Notes on a minibinder for the Treponema ribonuclease P protein component

The target was the ribonuclease P protein component from Treponema, which may be shown here as a single domain.

Target sequence: MSNFTFSGEERLRDRSCIKAVFQKGLKLSLNGVSLLILPNGLEYNRFLCTFRRGFGSAVMRNRSRRISKEAYRHIKHRLKTGNDIILLVFSEKDSYSLRLEQLTALFLKAKMYNDEAL

Starting binder, 80 residues: MNPEVLKAMDEFFDIETKYMVRILRQAKRRGLDVAAIEEYLDELFEPLRREIDSGGINVEEAEAILEEAISELEELIEEQ

Predicted complex (target, then binder):
Amino acid sequence: MSNFTFSGEERLRDRSCIKAVFQKGLKLSLNGVSLLILPNGLEYNRFLCTFRRGFGSAVMRNRSRRISKEAYRHIKHRLKTGNDIILLVFSEKDSYSLRLEQLTALFLKAKMYNDEAL
Amino acid sequence: MNPEVLKAMDEFFDIETKYMVRILRQAKRRGLDVAAIEEYLDELFEPLRREIDSGGINVEEAEAILEEAISELEELIEEQ
Repeated sequence: MSNFTFSGEERLRDRSCIKAVFQKGLKLSLNGVSLLILPNGLEYNRFLCTFRRGFGSAVMRNRSRRISKEAYRHIKHRLKTGNDIILLVFSEKDSYSLRLEQLTALFLKAKMYNDEAL
Repeated sequence: MNPEVLKAMDEFFDIETKYMVRILRQAKRRGLDVAAIEEYLDELFEPLRREIDSGGINVEEAEAILEEAISELEELIEEQ
């Protein structure tokens, strides 16, 4: 059974890489979430959605992760490549529209959008 | 994004949660790999989200398709 929600290469999984993003990454925050971004030396981005300790139930975390992945998937084609990206969620008020708004704003602040739109 | 599409997406995430809870409860009772089944369910949900996002189906159509796939998965779980 093939088990992935987007390309396996685009999932940030390696514990040492995750630790590096938390230690060295550019951190930007908006109400309810933080975005951490670190150059990775690859030709593509990797993404992880995770939670602060004590965030909600397992069901709520799973739902929030699915919402966050989908919002990222909607945006990702407009992003510069070569970064490891962590979304840290700490607000339990979740919707797809809110997450899309949050990520859109945070990626703008991080200057992560391609400037090819002329 | 179209406000109607955003609303449909949020409705569909609630539907996904309903099926996730239902299936994972069954999988847990049978001692199955819960993480692997979560990933399989995500693979079922993702194409339907894309069709809702593009306006190709509505939420009711997406749920009908999902119910058929979920019934097949439930049969596989019961065969363990």

Every structure and every change in binding described below was computed by a model that scores predicted interfaces; none was measured.

The first variant carried one substitution, Phe13→Tyr, in the middle of the binder's first helix. Phe13 had lain against the target's Arg66, Ile67, Glu70 and Tyr96. Relative to the starting design, the predicted affinity was lowered, and by a large margin. The model gave no reliable placement for Tyr13, so no new contacts could be read and the contacts could not explain the loss. The starting design remained the working design.

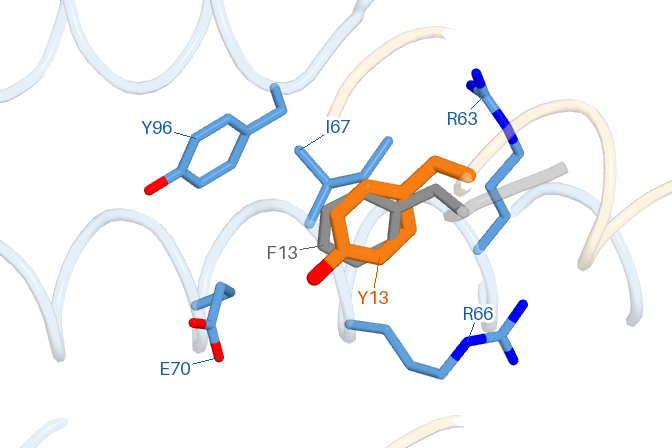
Close-up of Phe13→Tyr, with the old side chain in gray, the new one in orange and the target's Arg63, Arg66, Ile67, Glu70 and Tyr96 in blue. The close-ups each come from a single predicted structure, whose polar contacts are dashed; some don't hold up in repeat predictions, and the text doesn't count them.

The next variant combined Val21→Glu on helix 1 with Glu38→Met and Arg49→Asp on helix 2. Val21 had packed against the target's Val59, and Glu38 had only grazed Asn62. Arg49 had formed a salt bridge with Glu70 while sitting close to the like-charged Arg66. Modelled in complex with the target, this variant was seemingly a plainly stronger binder. Met38 now packed on Ala58 and Asn62, Glu21 kept only a light touch on Val59, and Asp49 lay against Glu70, a like charge. The gain may have come partly from the greasy contact of Met38 and from removing a positive charge near Arg66, but the three substitutions were not separated. All three were carried forward.

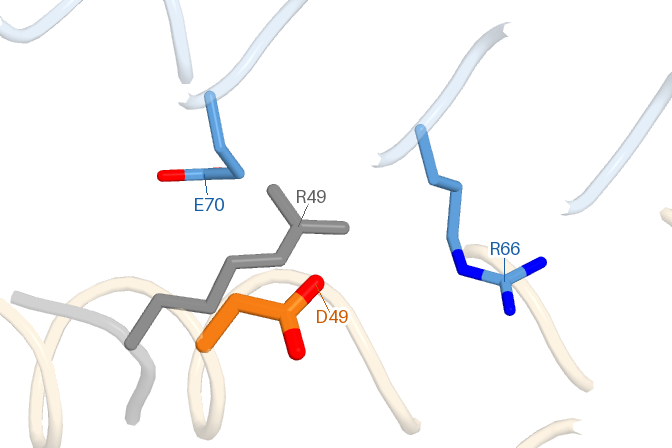
Close-up of Arg49→Asp, with the target's Arg66 and Glu70.

Phe13→Tyr was then placed in the new working design together with Glu39→Gly and Glu46→Gly on helix 2. Phe13 still packed on Arg66, Ile67, Glu70 and Tyr96, and its backbone now hydrogen-bonded to Arg63. Glu46 held a salt bridge with the target's Lys69, while Glu39 had no steady contact. Applied to the working design, the trio was predicted to disfavor binding, by a plain margin. Tyr13 kept the backbone bond but lost its packing on Glu70, and Gly46 touched nothing. Losing the charge pair with Lys69 probably contributed, though the shares of the three could not be told apart. The working design was unchanged.

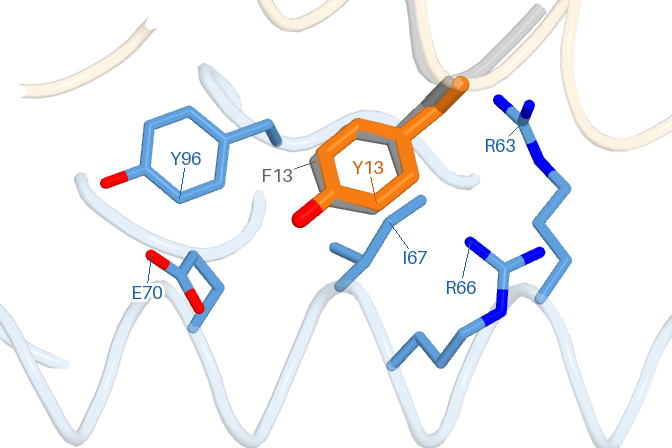
Close-up of Phe13→Tyr in the variant that also carried Glu39→Gly and Glu46→Gly, with the target's Arg63, Arg66, Ile67, Glu70 and Tyr96.

Phe13→Tyr was next tested by itself in the working design, against the same set of contacts: packing on Arg66, Ile67, Glu70 and Tyr96, and the backbone hydrogen bond to Arg63. With this variant, binding was expected to decrease plainly relative to the working design. Tyr13 still packed on Arg66, Ile67 and Tyr96, but the contact with Glu70 and the backbone bond were gone. Nearby, the binder's Asp10 lost its hydrogen bonds to Ser97. The likely reason was that the added hydroxyl, larger and more polar than a bare ring edge, suited this mostly packed site poorly. Phe13 stayed.

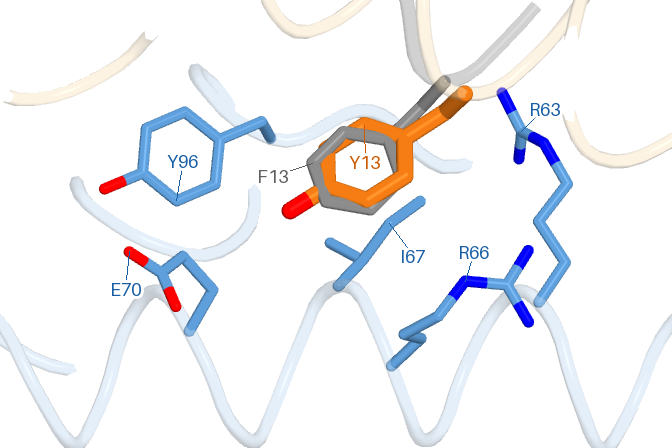
Close-up of Phe13→Tyr as a single substitution in the working design, with the target's Arg63, Arg66, Ile67, Glu70 and Tyr96.

Met1→Asn changed the loop residue at the binder's start. Met1 had packed on the target's His74, Tyr96 and Leu100. With Asn1 in place, the target was predicted to be engaged about as well as by the working design. Asn1 gave up the packing and formed a hydrogen bond with His74 instead. One polar contact may have offset the lost greasy ones. Without a gain, the substitution was not kept.

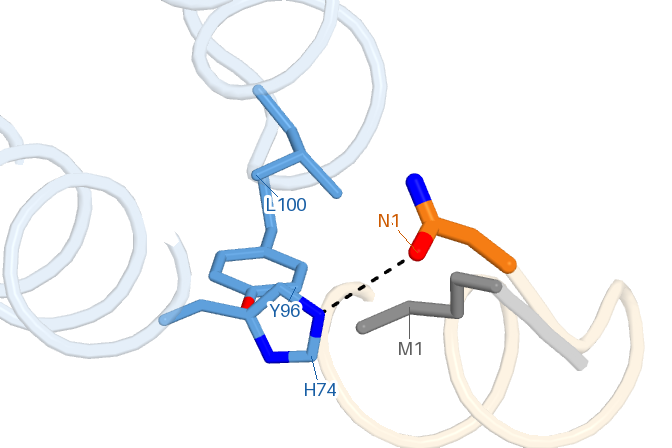
Close-up of Met1→Asn, with the target's His74, Tyr96 and Leu100.

The following variant joined Phe13→Leu, Asp14→Gly and Glu39→Asp. Phe13 had its broad packing and its backbone bond to Arg63, Asp14 beside it on helix 1 held a salt bridge with that same Arg63, and Glu39 had no steady contact. The computed verdict was an impaired binder, and severely so. Leu13 reached only Ile67 and Tyr96, Gly14 touched nothing, and Asp39 remained without a contact. A smaller, non-aromatic side chain at 13 and a lost charge pair at 14 both fit the result, but they came together. None was adopted.

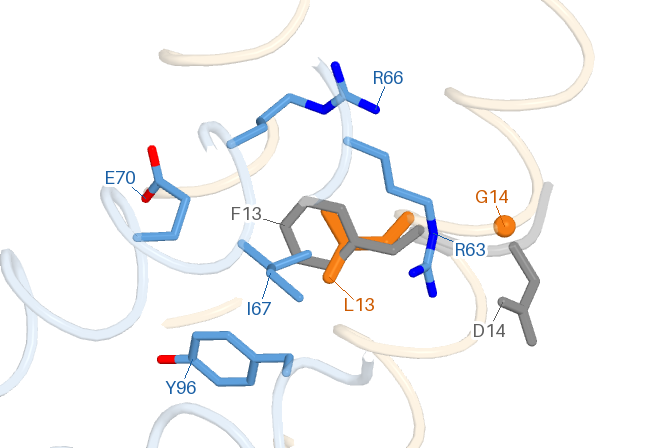
Close-up of Phe13→Leu and Asp14→Gly, with the target's Arg63, Arg66, Ile67, Glu70 and Tyr96.

Another triple brought Asp10→Leu and Asp14→Glu on helix 1 together with Phe45→Met on helix 2. The side chain of Asp10 had hydrogen-bonded to the backbone of the target's Tyr96 and Ser97 and to the side chain of Ser97. Asp14 had its salt bridge with Arg63, and Phe45 packed on Arg66. Relative to the working design, the predicted affinity was lowered greatly. None of the three new side chains was placed reliably, so the contacts could not say which one mattered. Leucine cannot make the hydrogen bonds of Asp10, which may be part of the answer. The working design stood.

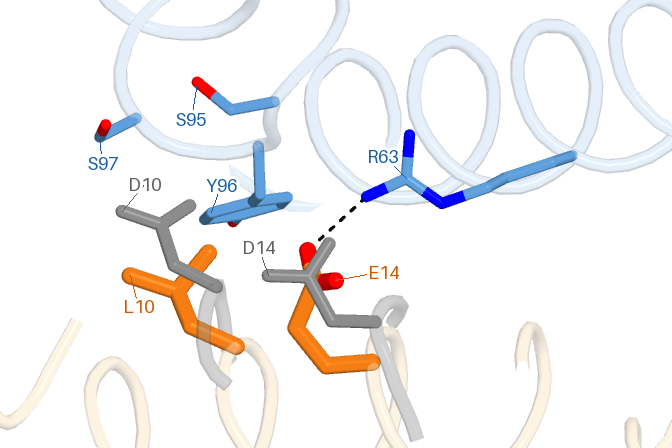
Close-up of Asp10→Leu and Asp14→Glu, with the target's Arg63, Ser95, Tyr96 and Ser97.

Asp10→Arg was paired with Asp53→Glu. Asp10 had the hydrogen bonds just described, and Asp53, on helix 2, hydrogen-bonded to the target's His74 and Tyr96. In the modelled complex the pair was seemingly a far weaker binder. Arg10 had no steady contact with the target. Glu53 kept both hydrogen bonds and added a salt bridge with Arg73, though it also came close to the like-charged Glu70. Since position 53 kept its partners, the loss more likely traced to the missing bonds at position 10, but the pair was not split. Neither substitution was retained.

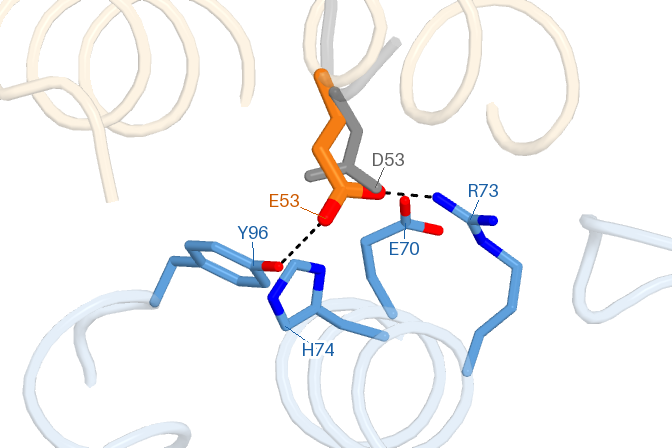
Close-up of Asp53→Glu, with the target's Glu70, Arg73, His74 and Tyr96.

Leu24→Ala, near the end of helix 1, was combined with Ala35→Glu on helix 2. Leu24 had only brushed the target's Val59, and Ala35 had no steady contact. Applied to the working design, the pair was predicted to favor binding, by a plain margin. Ala24 still brushed Val59, while Glu35 formed a salt bridge with the target's Arg61. The binder's Met20 also gained packing on Asn62, Arg63 and Arg66. The new charge pair was the likeliest source of the gain, though this variant alone could not prove it. Both substitutions entered the working design.

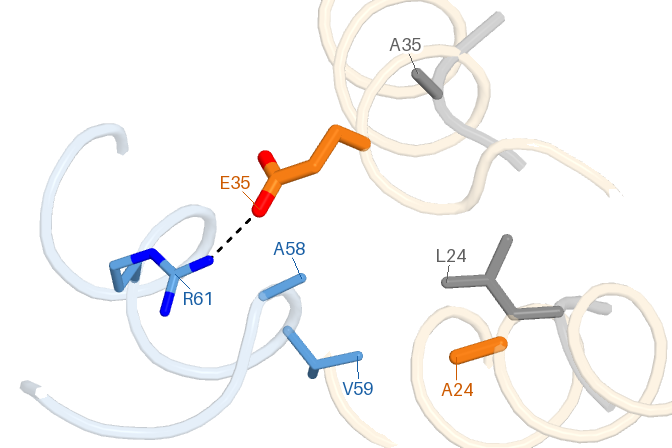
Close-up of Ala35→Glu and Leu24→Ala, with the target's Ala58, Val59 and Arg61.

Phe45→Leu then tested helix 2 where Phe45 packed on Arg66. Binding was expected to stay about level with the working design. Leu45 still packed on Arg66, and small contacts shifted around it: Asp49 gained a salt bridge with Lys69, while Met20 and Glu46 let go of Arg66. Leucine was probably large and greasy enough to cover the arginine's side chain here. Phe45 was left in place.

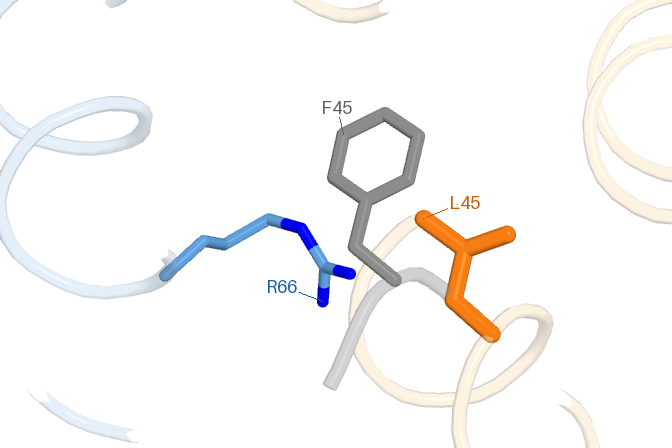
Close-up of Phe45→Leu, with the old binder laid onto the new pose and the target's Arg66 shown.

Glu21→Asn revisited a position already altered once. Glu21 had only light touches on the target's Val59 and Met60. With Asn21, the target was predicted to be engaged about as well as before. Asn21 kept the touch on Val59 and lost the one on Met60. Little contact was at stake, which probably explains why the change mattered so little. Glu21 stayed.

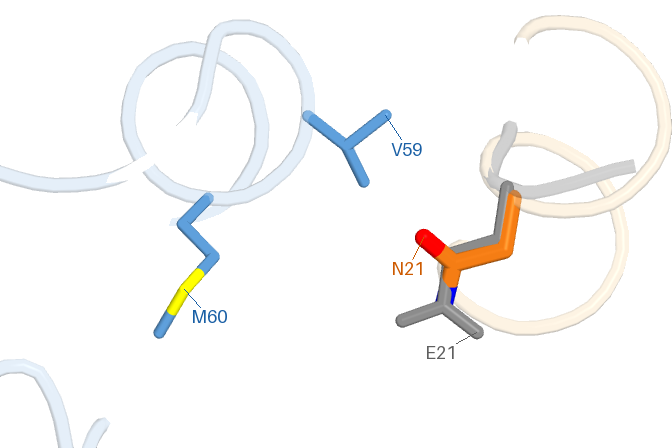
Close-up of Glu21→Asn, with the target's Val59 and Met60.

Glu35→Ala reversed one half of the earlier pair and left Ala24 alone. Glu35 had held the salt bridge with Arg61. The predicted verdict was an impaired binder, by a plain margin. Ala35 had no steady contact, Met20 lost its packing on Arg63 and Arg66, and the backbone hydrogen bond from Met38 to Asn62 disappeared. This isolated the value of the glutamate, and the lost charge pair with Arg61 was the likely reason. Glu35 was kept.

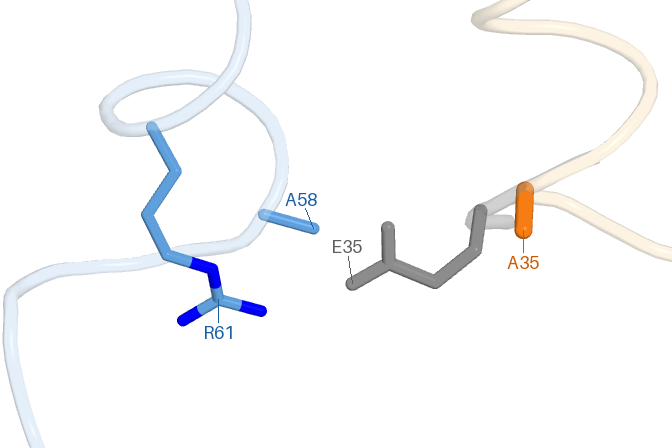
Close-up of Glu35→Ala, with the target's Ala58 and Arg61.

Leu6→Tyr, Phe13→Ala and Glu35→Asp came together. Leu6, on helix 1, had packed on the target's Tyr96 and Ser97; Phe13 had its wide packing and backbone bond; Glu35 had its salt bridge. Relative to the working design, the predicted affinity was lowered by a large margin. Tyr6 packed on Tyr96 and Leu100, and Asp35 still paired with Arg61. Ala13 kept the backbone bond to Arg63 but packed only on Ile67. The small alanine, which left Arg66, Glu70 and Tyr96 uncovered, was the likeliest cause, although the three were not separated. The working design did not change.

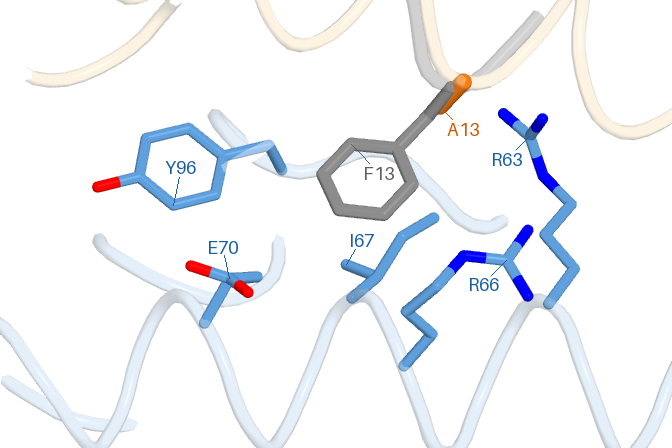
Close-up of Phe13→Ala in the variant that also carried Leu6→Tyr and Glu35→Asp, with the target's Arg63, Arg66, Ile67, Glu70 and Tyr96.

The next triple was Met1→Ala, Glu21→Val and Arg50→Leu. Met1 packed on His74, Tyr96 and Leu100, Glu21 lightly touched Val59 and Met60, and Arg50, on helix 2, packed on the target's Arg73 despite the like charge. In the model, this variant was seemingly a plainly weaker binder. Ala1 barely reached Leu100, Val21 only brushed Val59, and Leu50 still packed on Arg73. The short side chain at position 1 may have cost some packing, but the blame could not be assigned. All three substitutions were dropped.

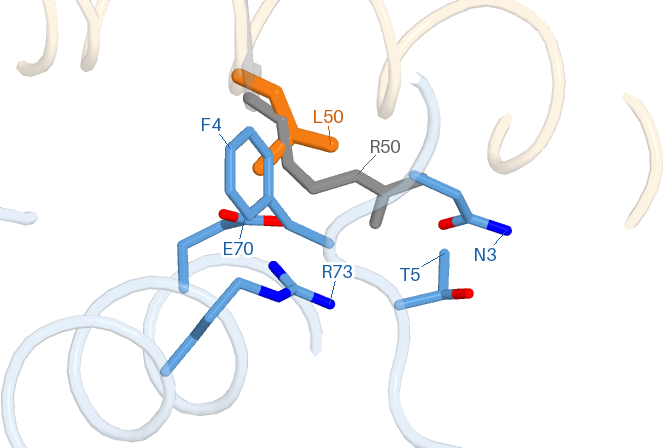
Close-up of Arg50→Leu, with the target's Asn3, Phe4, Thr5, Glu70 and Arg73.

Phe13→Ala returned with Asp14→Ser and Phe45→Tyr. The residues replaced were the broadly packed Phe13, the partner of Arg63 at position 14, and the Phe45 that covered Arg66. Applied to the working design, the trio was predicted to disfavor binding strongly. The model placed none of the new side chains reliably, so no contacts could be compared. Losing the ring at 13 and the charge at 14 would both be expected to hurt, but that remained an inference. The working design stood as before.

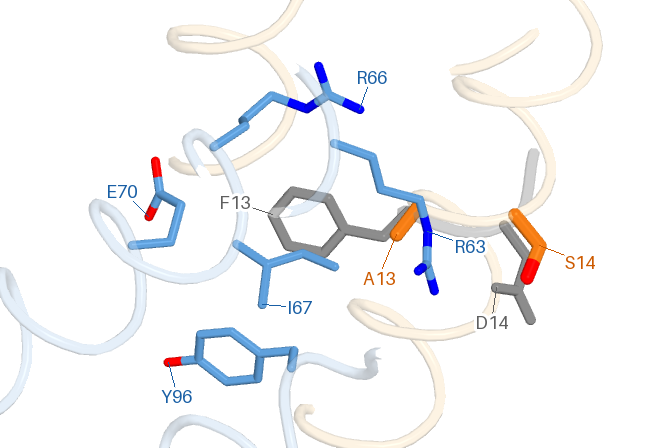
Close-up of Phe13→Ala and Asp14→Ser, with the target's Arg63, Arg66, Ile67, Glu70 and Tyr96.

Met9→Gln was a single substitution on helix 1, where Met9 packed on the target's Tyr96. Binding was expected to decrease plainly relative to the working design. Gln9 still packed on Tyr96, so the list of contacts did not explain the drop. A polar amide may simply have been a poorer neighbor for the aromatic ring than methionine. Met9 was retained.

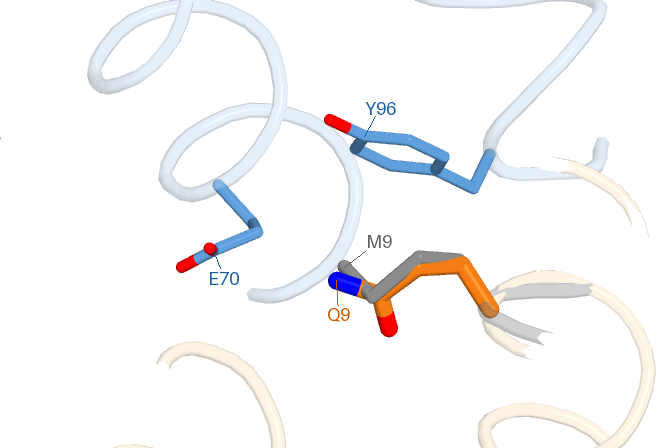
Close-up of Met9→Gln, with the target's Glu70 and Tyr96.

Glu43→Ile and Arg50→Tyr were both on helix 2. Glu43 had no steady contact with the target, and Arg50 packed on Arg73. With both in place, the target was predicted to be engaged about as well as by the working design. Ile43 still touched nothing steadily, while Tyr50 left Arg73 and packed on the target's Phe4. One aromatic contact may have made up for the one given up. The pair was not carried forward.

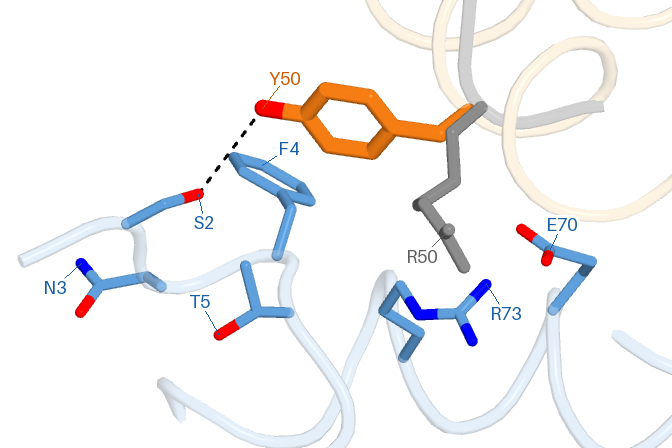
Close-up of Arg50→Tyr, with the target's Ser2, Asn3, Phe4, Thr5, Glu70 and Arg73.

Phe12→Trp changed a helix 1 residue that had no steady contact with the target. The computed verdict was an improved binder, by a plain margin. Trp12 did not touch the target either. Elsewhere, the binder's Asp42 gained packing on Arg66, while Met20 and Glu46 lost theirs and Met38 lost its backbone bond to Asn62. These shifts did not explain the gain; a larger aromatic side chain may have acted indirectly, through the binder's own packing. Trp12 joined the working design.

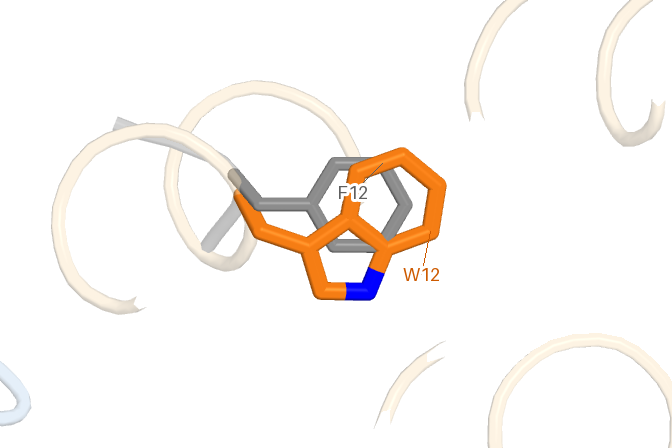
Close-up of Phe12→Trp, with no target residue close enough to be drawn.

Lys7→Arg, also on helix 1, replaced another residue without a steady target contact. Relative to the working design, the predicted affinity was neither raised nor lowered to any clear extent. Arg7 had no steady contact either. Exchanging one positive side chain for another away from the target probably changed little that the interface could feel. Lys7 was kept.

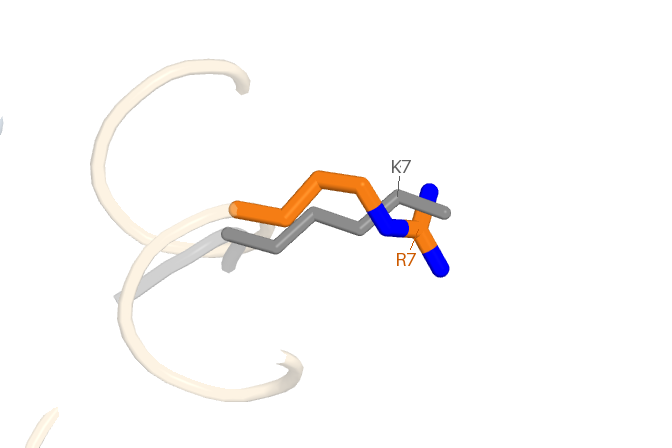
Close-up of Lys7→Arg, with no target residue close enough to be drawn.

The best design overall was therefore the one that gained Trp12, carrying Phe12→Trp, Val21→Glu, Leu24→Ala, Ala35→Glu, Glu38→Met and Arg49→Asp. It was predicted to bind far better than the starting design.

Final sequence: MNPEVLKAMDEWFDIETKYMERIARQAKRRGLDVEAIMEYLDELFEPLDREIDSGGINVEEAEAILEEAISELEELIEEQ

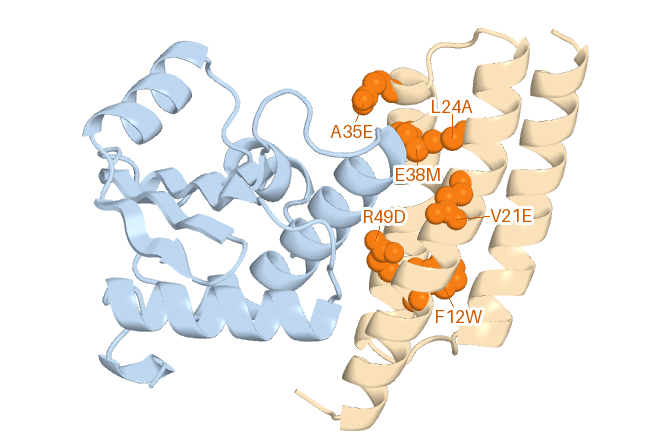
The whole final complex, with the target in pale blue, the binder in pale orange and the side chains that differ from the start as orange spheres.

Taken together, the predictions favored a binder that gave this target one well-packed aromatic residue surrounded by acids. Position 13 was the clearest case. It wanted phenylalanine, lying across the target's Arg66, Ile67, Glu70 and Tyr96. Tyrosine alone was predicted to be worse, and leucine and alanine appeared only in variants that fell far behind. Position 9, against Tyr96, favored methionine over glutamine.

The target's face is rich in arginine and lysine, and acids suited it. Glu35, paired with Arg61, had the firmest support, since removing it alone weakened predicted binding. Asp14 with Arg63, and Asp10 with Tyr96 and Ser97, also looked worth keeping, because every variant that changed either one lost heavily; those changes always came in company, so the case is strong but not isolated. The same caution applies to Glu46 with Lys69, and to Met38 and Asp49, which arrived together.

Other positions were more forgiving. Phe45 could become leucine, Met1 asparagine and Glu21 asparagine with little predicted change. Arg50 gave way to tyrosine without clear loss when Glu43 changed too. Trp12 was a reminder that a residue out of the target's reach can still matter, for reasons the contacts did not show.

What the predictions advised against was shrinking or adding polarity to the side chain at 13, putting a polar amide at 9, and giving up the acid at 35. Replacing the acids at 10 and 14 also looked risky, even with another acid at 14, where glutamate was tried only alongside other changes.